Editing a minibinder against a lipocalin-like protein from Planctomycetia

Target, a lipocalin-like domain-containing protein (possibly one domain of it): MAIYVGIWKINEDDQYATYEFGPNEDRVGVVRVAKEDGSTEVITEVPDDEKRAYSPCARRKLLLHWRKQEFPDKTCFAS

Starting binder, 85 residues: SLEDDLNKLLVLAIMVMKYVADGGKGPLPKETQALMKRMKKKHPKMVAKVEAMLKMSKKEMSKNADKIADNFLKDLEEVAKEAEQ

Co-folded model of the target and the binder:
Amino acid sequence: MAIYVGIWKINEDDQYATYEFGPNEDRVGVVRVAKEDGSTEVITEVPDDEKRAYSPCARRKLLLHWRKQEFPDKTCFAS
Amino acid sequence: SLEDDLNKLLVLAIMVMKYVADGGKGPLPKETQALMKRMKKKHPKMVAKVEAMLKMSKKEMSKNADKIADNFLKDLEEVAKEAEQ
């Protein structure tokens, strides 16, 4: 009943921080968070994740970091 | 903590969405039922939203999964914002 999603920053500019996310470094999707309002956009889902187990977790974790005005190089969702 | 609860609510929602998308055959897994019961005591309104997912058909869930997840994430944020007031 536990979910782990690693989240690693791959790009950042004045408007967005962009992250890879996934259960391991070999199975990653791409998501970005807008610095203006914390909205998240999934650019690429994790391969073979038809049930979308990973992207909602990454989106929540990145939103929490945005609320603190932080964009760490590496973070994770674990619950 | 509240943050831990909201993470558990998200995991609960994901597990229920998977169950519904797989056709909802058989009983909910024991761990999912136990988590739902614990979270219902603390966060009855959010659990009600998860319980509403159980009433959806496989087709409705599969077609609308991204929107359902997005709405649930927005609802979790609203709970977090209210707690800060």

The site centres on a helical stretch of the target, where P56, C57, L63 and the nearby strand residue F77 offer nonpolar surface among the positive charges of R59, R60 and R67. Loops carrying M1, K51, R52 and A53 extend it. The binder meets this surface with helices 1 and 4.

All structures here are computed, and every verdict on binding comes from a prediction, not an experiment. Each mutant is compared with the parent sequence, the best design up to that point.

The first mutant carries M15->R in helix 1, where the methionine rests against target M1. The modelled interface deteriorates, and the edit is dropped. The arginine hydrogen-bonds to the M1 backbone and binder D66 settles against target R52, but binder L73 loses contact with target R60. The new bond may not repay the lost nonpolar contact.

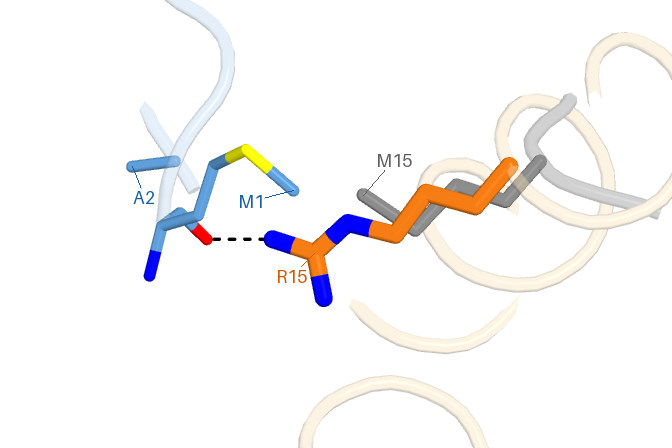
M15->R beside target M1 and A2, with the old side chain gray, the new one orange and target residues blue. Throughout, dashed lines are the polar contacts of just the one model drawn; the text goes by what most predictions agree on, which may be fewer bonds.

L10->K changes a helix 1 leucine that nestles among target P56, C57, R60 and F77. This is expected to reduce affinity sharply, so the parent sequence stays. The mutant cannot be placed on the target with confidence. Lysine probably suffers from bringing a charge into a largely nonpolar pocket, with a like charge on R60 close by.

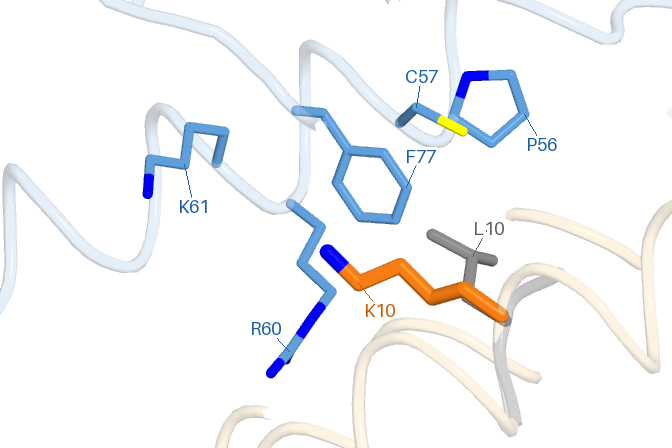
L10->K, laid onto the parent's pose, with target P56, C57, R60, K61 and F77.

The next mutant combines K18->E, E31->Q and A80->I. K18 in helix 1 lies against target K51, E31 in helix 2 grazes target M1, and A80 in helix 4 grazes target R67. Together the edits are expected to reduce affinity, and none is kept. E18 still touches K51 but forms no salt bridge, Q31 remains marginal, and I80 only brushes target R60, L64 and R67. Binder L73 again loses R60. No single edit can be blamed.

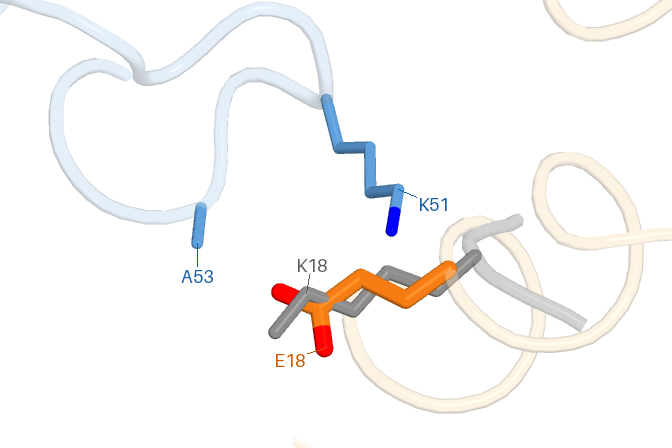
K18->E with target K51 and A53.

E3->D shortens an acidic side chain at the start of helix 1, which has only glancing contact with target R60 and L64. The modelled interface improves, and this mutant becomes the parent sequence. D3 forms both a salt bridge and a backbone hydrogen bond with R60. Binder V11 gains contact with target S79 and binder D66 with target R52, while binder L73 loses R60, so that loss is not always decisive. The shorter side chain probably holds its carboxylate in a better place for the arginine.

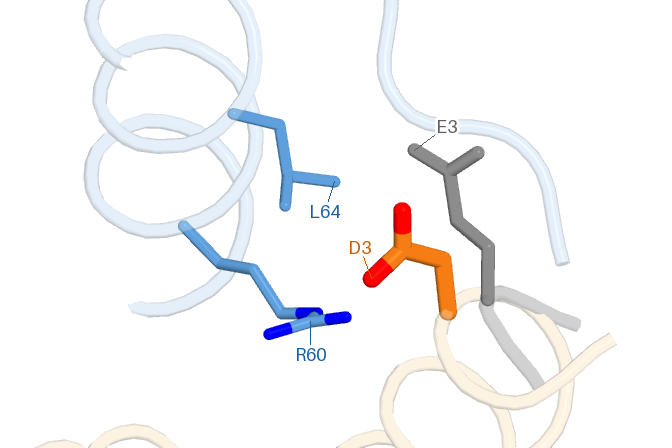
E3->D with target R60 and L64.

M15->R is now made alongside D3, in a parent where M15 has no lasting contact with the target. The modelled interface deteriorates severely, and methionine stays. R15 lies against target M1 and hydrogen-bonds to its backbone, and binder E84 gains a salt bridge with target R67. These added contacts do not explain the result.

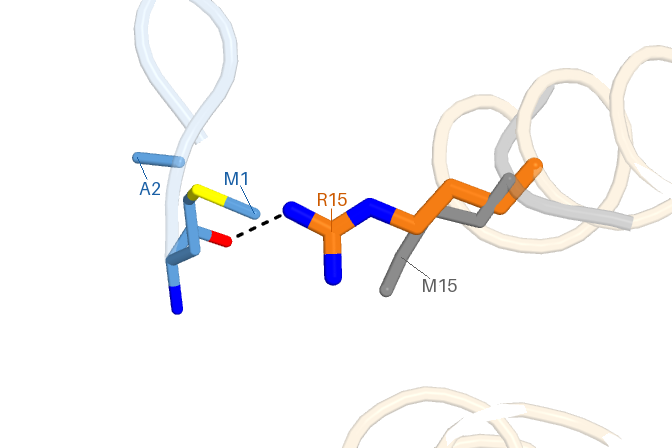
M15->R with target M1 and A2.

L10->W puts a large aromatic ring in place of the leucine that sits among target P56, C57, R60 and F77. A steep fall in affinity is predicted, and the edit is discarded. No reliable binding arrangement emerges. Taken with the lysine mutant, this suggests that the pocket selects for size and shape as well as nonpolar character.

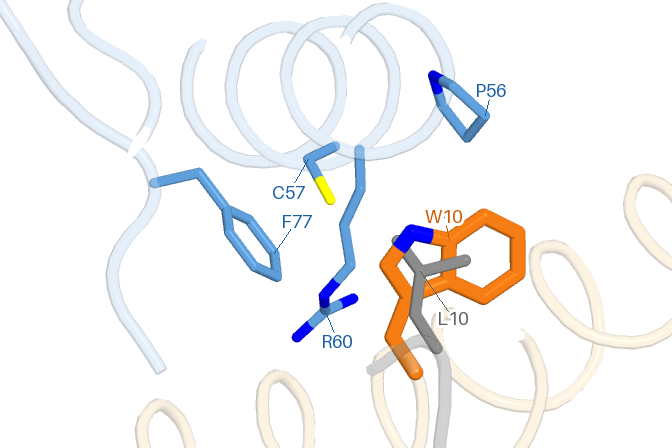
L10->W with target P56, C57, R60 and F77.

Another mutant joins K8->I, E77->D and E84->L. K8 in helix 1 skims target S79. In helix 4, E77 touches target L63 and forms a salt bridge with target R67, while E84 has no persistent partner. The modelled interface deteriorates, leaving the parent sequence in place. Each new residue keeps much the same contacts as the old, but binder V11 loses target S79 and binder I14 loses target I3. Helix 1 may sit less snugly, though the responsible edit is unknown.

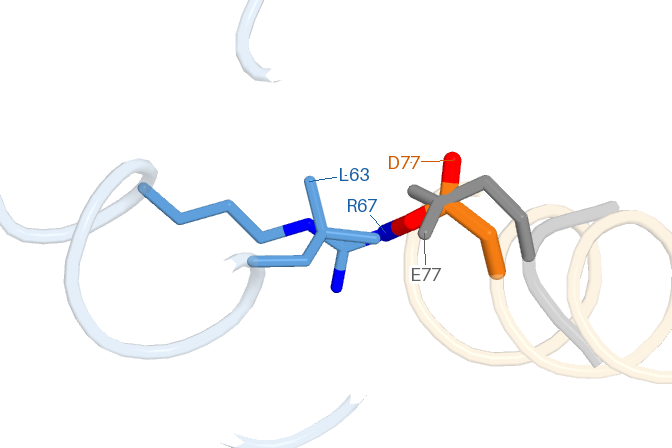
E77->D with target L63 and R67.

I14->V trims a helix 1 side chain that lies against target I3 and A53. Expected affinity hardly moves, and isoleucine is retained. Valine keeps A53 but no longer reaches I3, while binder A69 gains contact with target P56. A slightly smaller branched residue apparently serves this nonpolar patch about equally well.

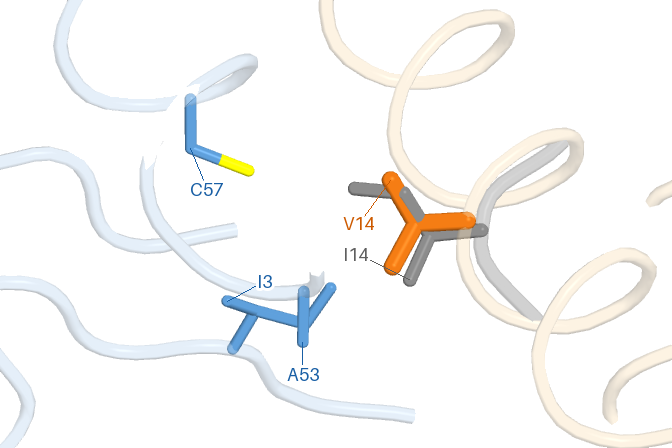
I14->V with target I3, A53 and C57.

I14->W enlarges the same side chain over target I3 and A53. Here the modelled interface deteriorates greatly, and the edit is set aside. The prediction finds no dependable placement for the binder. Since isoleucine and valine both fit, the likely problem is too little room for tryptophan's rigid rings.

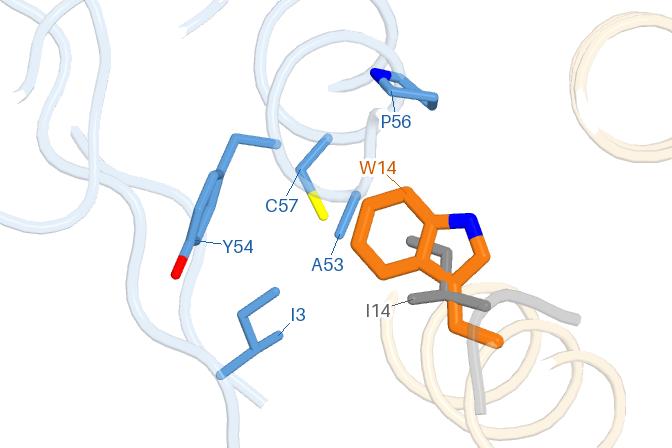
I14->W with target I3, A53, Y54, P56 and C57.

K25->E reverses the charge of a binder loop residue that makes no regular contact with the target. The modelled interface is essentially unchanged, and K25 stays. The glutamate finds no partner either, suggesting that a negative charge does little this far from the target's basic residues.

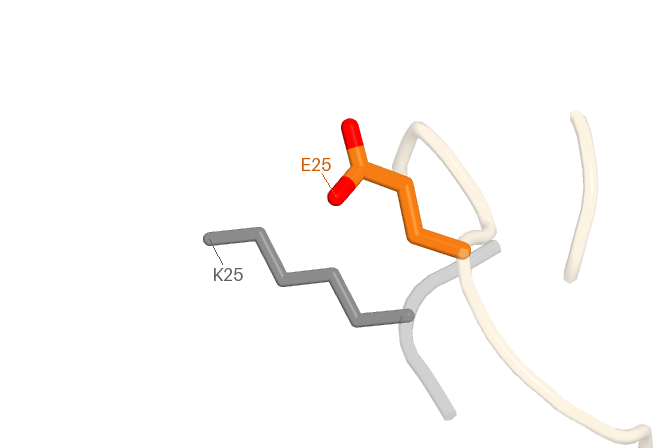
K25->E, with no target residue close enough to be drawn.

N7->Y replaces a helix 1 asparagine that hydrogen-bonds to target R60 and rests against both R60 and target F77. The edit is expected to reduce affinity and is not adopted. The binder takes a different pose, with Y7 hydrogen-bonding to target T40 and lying on target R59 and L63. Tyrosine is probably too large for the original space, where a compact polar residue can engage the arginine.

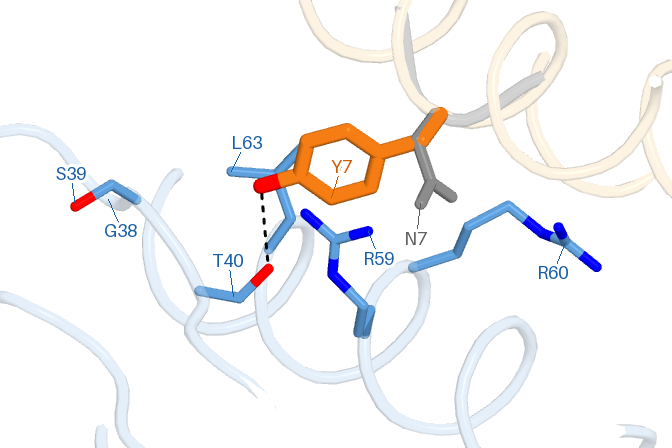
N7->Y, with the parent binder laid onto the new pose, beside target G38, S39, T40, R59, R60 and L63.

L6->A cuts back a helix 1 leucine that leans on target R60. The modelled interface deteriorates markedly, so leucine remains. Alanine scarcely reaches R60, and binder V11 and D66 lose their packing against target S79 and R52, respectively. Arginine has a nonpolar stem beneath its charged tip, and L6 probably steadies the interface by covering it.

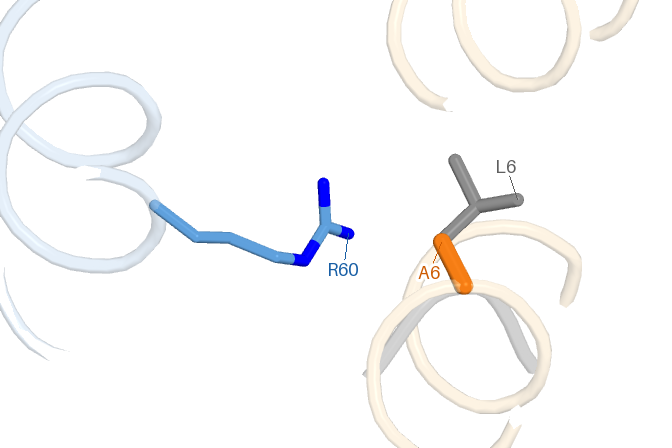
L6->A with target R60.

K18->A removes the long, positive side chain that lies against target K51. This is expected to enhance affinity, and A18 joins D3 in the parent sequence. Alanine makes only faint contact with K51, so the predicted gain probably comes from relieving crowding or repulsion between the two lysines. The earlier glutamate cannot settle which, because it came with other edits.

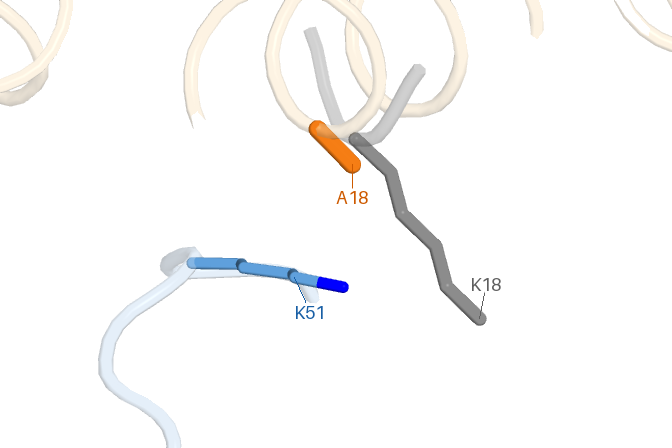
K18->A with target K51.

V11->K, A18->W and A52->K are made together. V11 in helix 1 contacts target I3, F77 and S79, A18 just reaches target K51, and A52 in helix 3 has no stable target contact. The combination is expected to reduce affinity greatly, and all three edits are dropped. K11 keeps I3 and S79 and hydrogen-bonds to the backbone of target M1, but loses F77. W18 spreads across target M1, K51 and A53, while binder K52 stays free. Charge at 11 and bulk at 18 are both plausible causes, but neither is isolated.

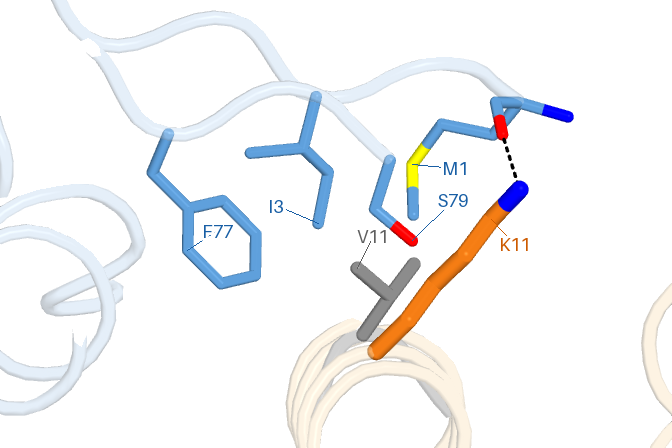
V11->K with target M1, I3, F77 and S79.

A18->S adds a hydroxyl to the alanine at the edge of target K51. Predicted affinity holds about level, and alanine stays. Serine makes the same faint contact, which fits the idea that a small, uncharged side chain is enough here.

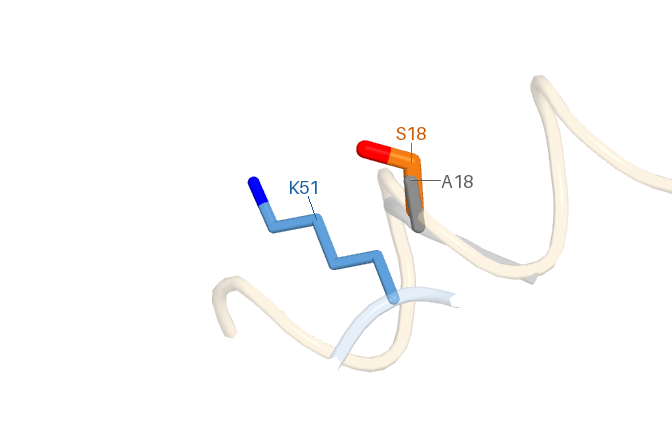
A18->S with target K51.

M15->R is tried in the parent sequence carrying D3 and A18, where M15 rests on target M1. This time the modelled interface is little changed, and the edit is not carried forward. R15 touches M1 and hydrogen-bonds to the backbone of target A2, while binder E84 pairs with target R67. The edit's effect seems to depend on the surrounding sequence, although the contacts do not show why.

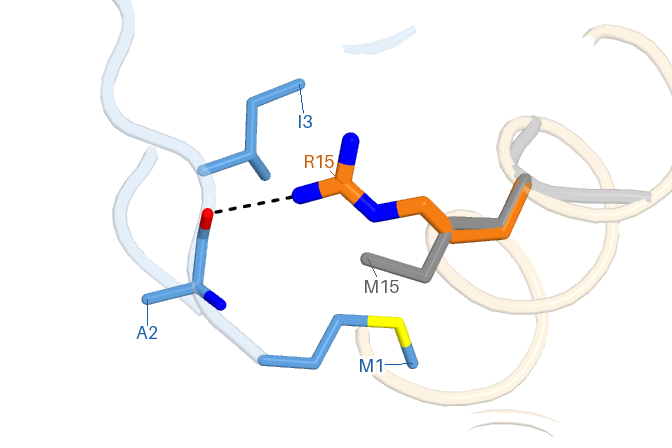
M15->R with target M1, A2 and I3.

L76->N makes a polar residue of a helix 4 leucine that only brushes target R60. The modelled interface deteriorates, and the parent sequence stands. N76 does gain a hydrogen bond to R60. That bond may not cover the cost of shedding water, or of losing leucine's support for the binder's own helix.

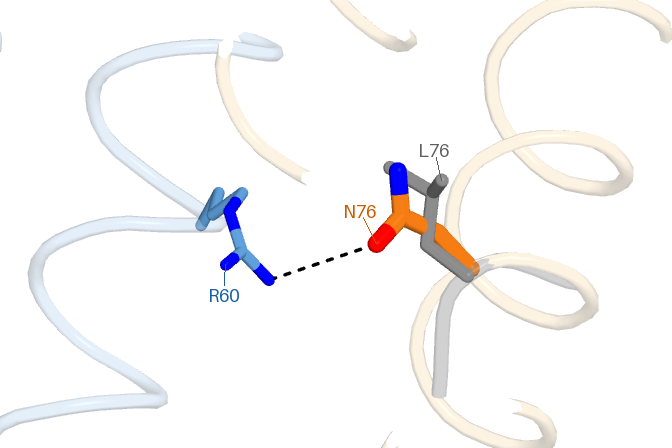
L76->N with target R60.

K8->H, A21->M and E77->R come as a set. In helix 1, K8 grazes target S79 and A21 has no sustained contact, while E77 in helix 4 forms a salt bridge with target R67. The modelled interface improves, and all three edits are kept. H8 still grazes S79, M21 lies along target K51, and R77 gives up the salt bridge to touch target L63 and hydrogen-bond to the backbone of target D37. Binder V11 loses S79. The longer reach at 21 and 77 may help, but the credit belongs to the set.

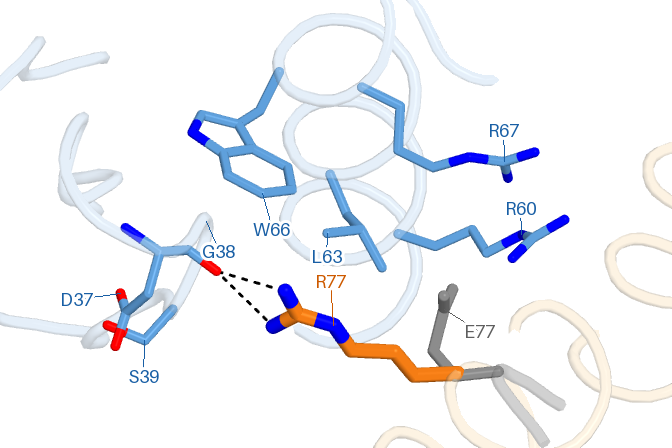
E77->R with target D37, G38, S39, R60, L63, W66 and R67.

The best design overall carries E3->D, K8->H, K18->A, A21->M and E77->R. Its modelled interface is confidently predicted and much improved over the starting one.

Final binder: SLDDDLNHLLVLAIMVMAYVMDGGKGPLPKETQALMKRMKKKHPKMVAKVEAMLKMSKKEMSKNADKIADNFLKDLREVAKEAEQ

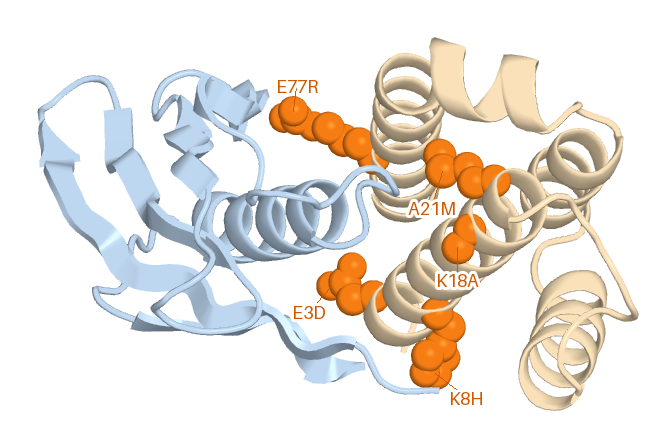
The whole final complex, with the target pale blue, the binder pale orange and side chains that differ from the start as orange spheres.

For this target, the predictions favor a binder whose helix 1 presents medium-sized nonpolar side chains: L10 among target P56, C57, R60 and F77, isoleucine or valine at 14 over target A53, and L6 along R60. That arginine also suits a short acid at binder position 3 and a compact hydrogen-bonding residue at 7. Beside target K51, position 18 does best when small and uncharged.

Binder M21 and R77 are supported only as part of a combination. Binder V11 on target F77, binder L73 on target P56 and R59, and the salt bridges from binder D22, D66 and D70 to target K51, R52 and R59 complete the main modelled contacts, though none is tested alone.

The predictions argue against tryptophan at 10 or 14, lysine at 10, tyrosine at 7, alanine at 6 and asparagine at 76, and arginine at 15 never helps. Good fit appears to matter more here than an extra hydrogen bond.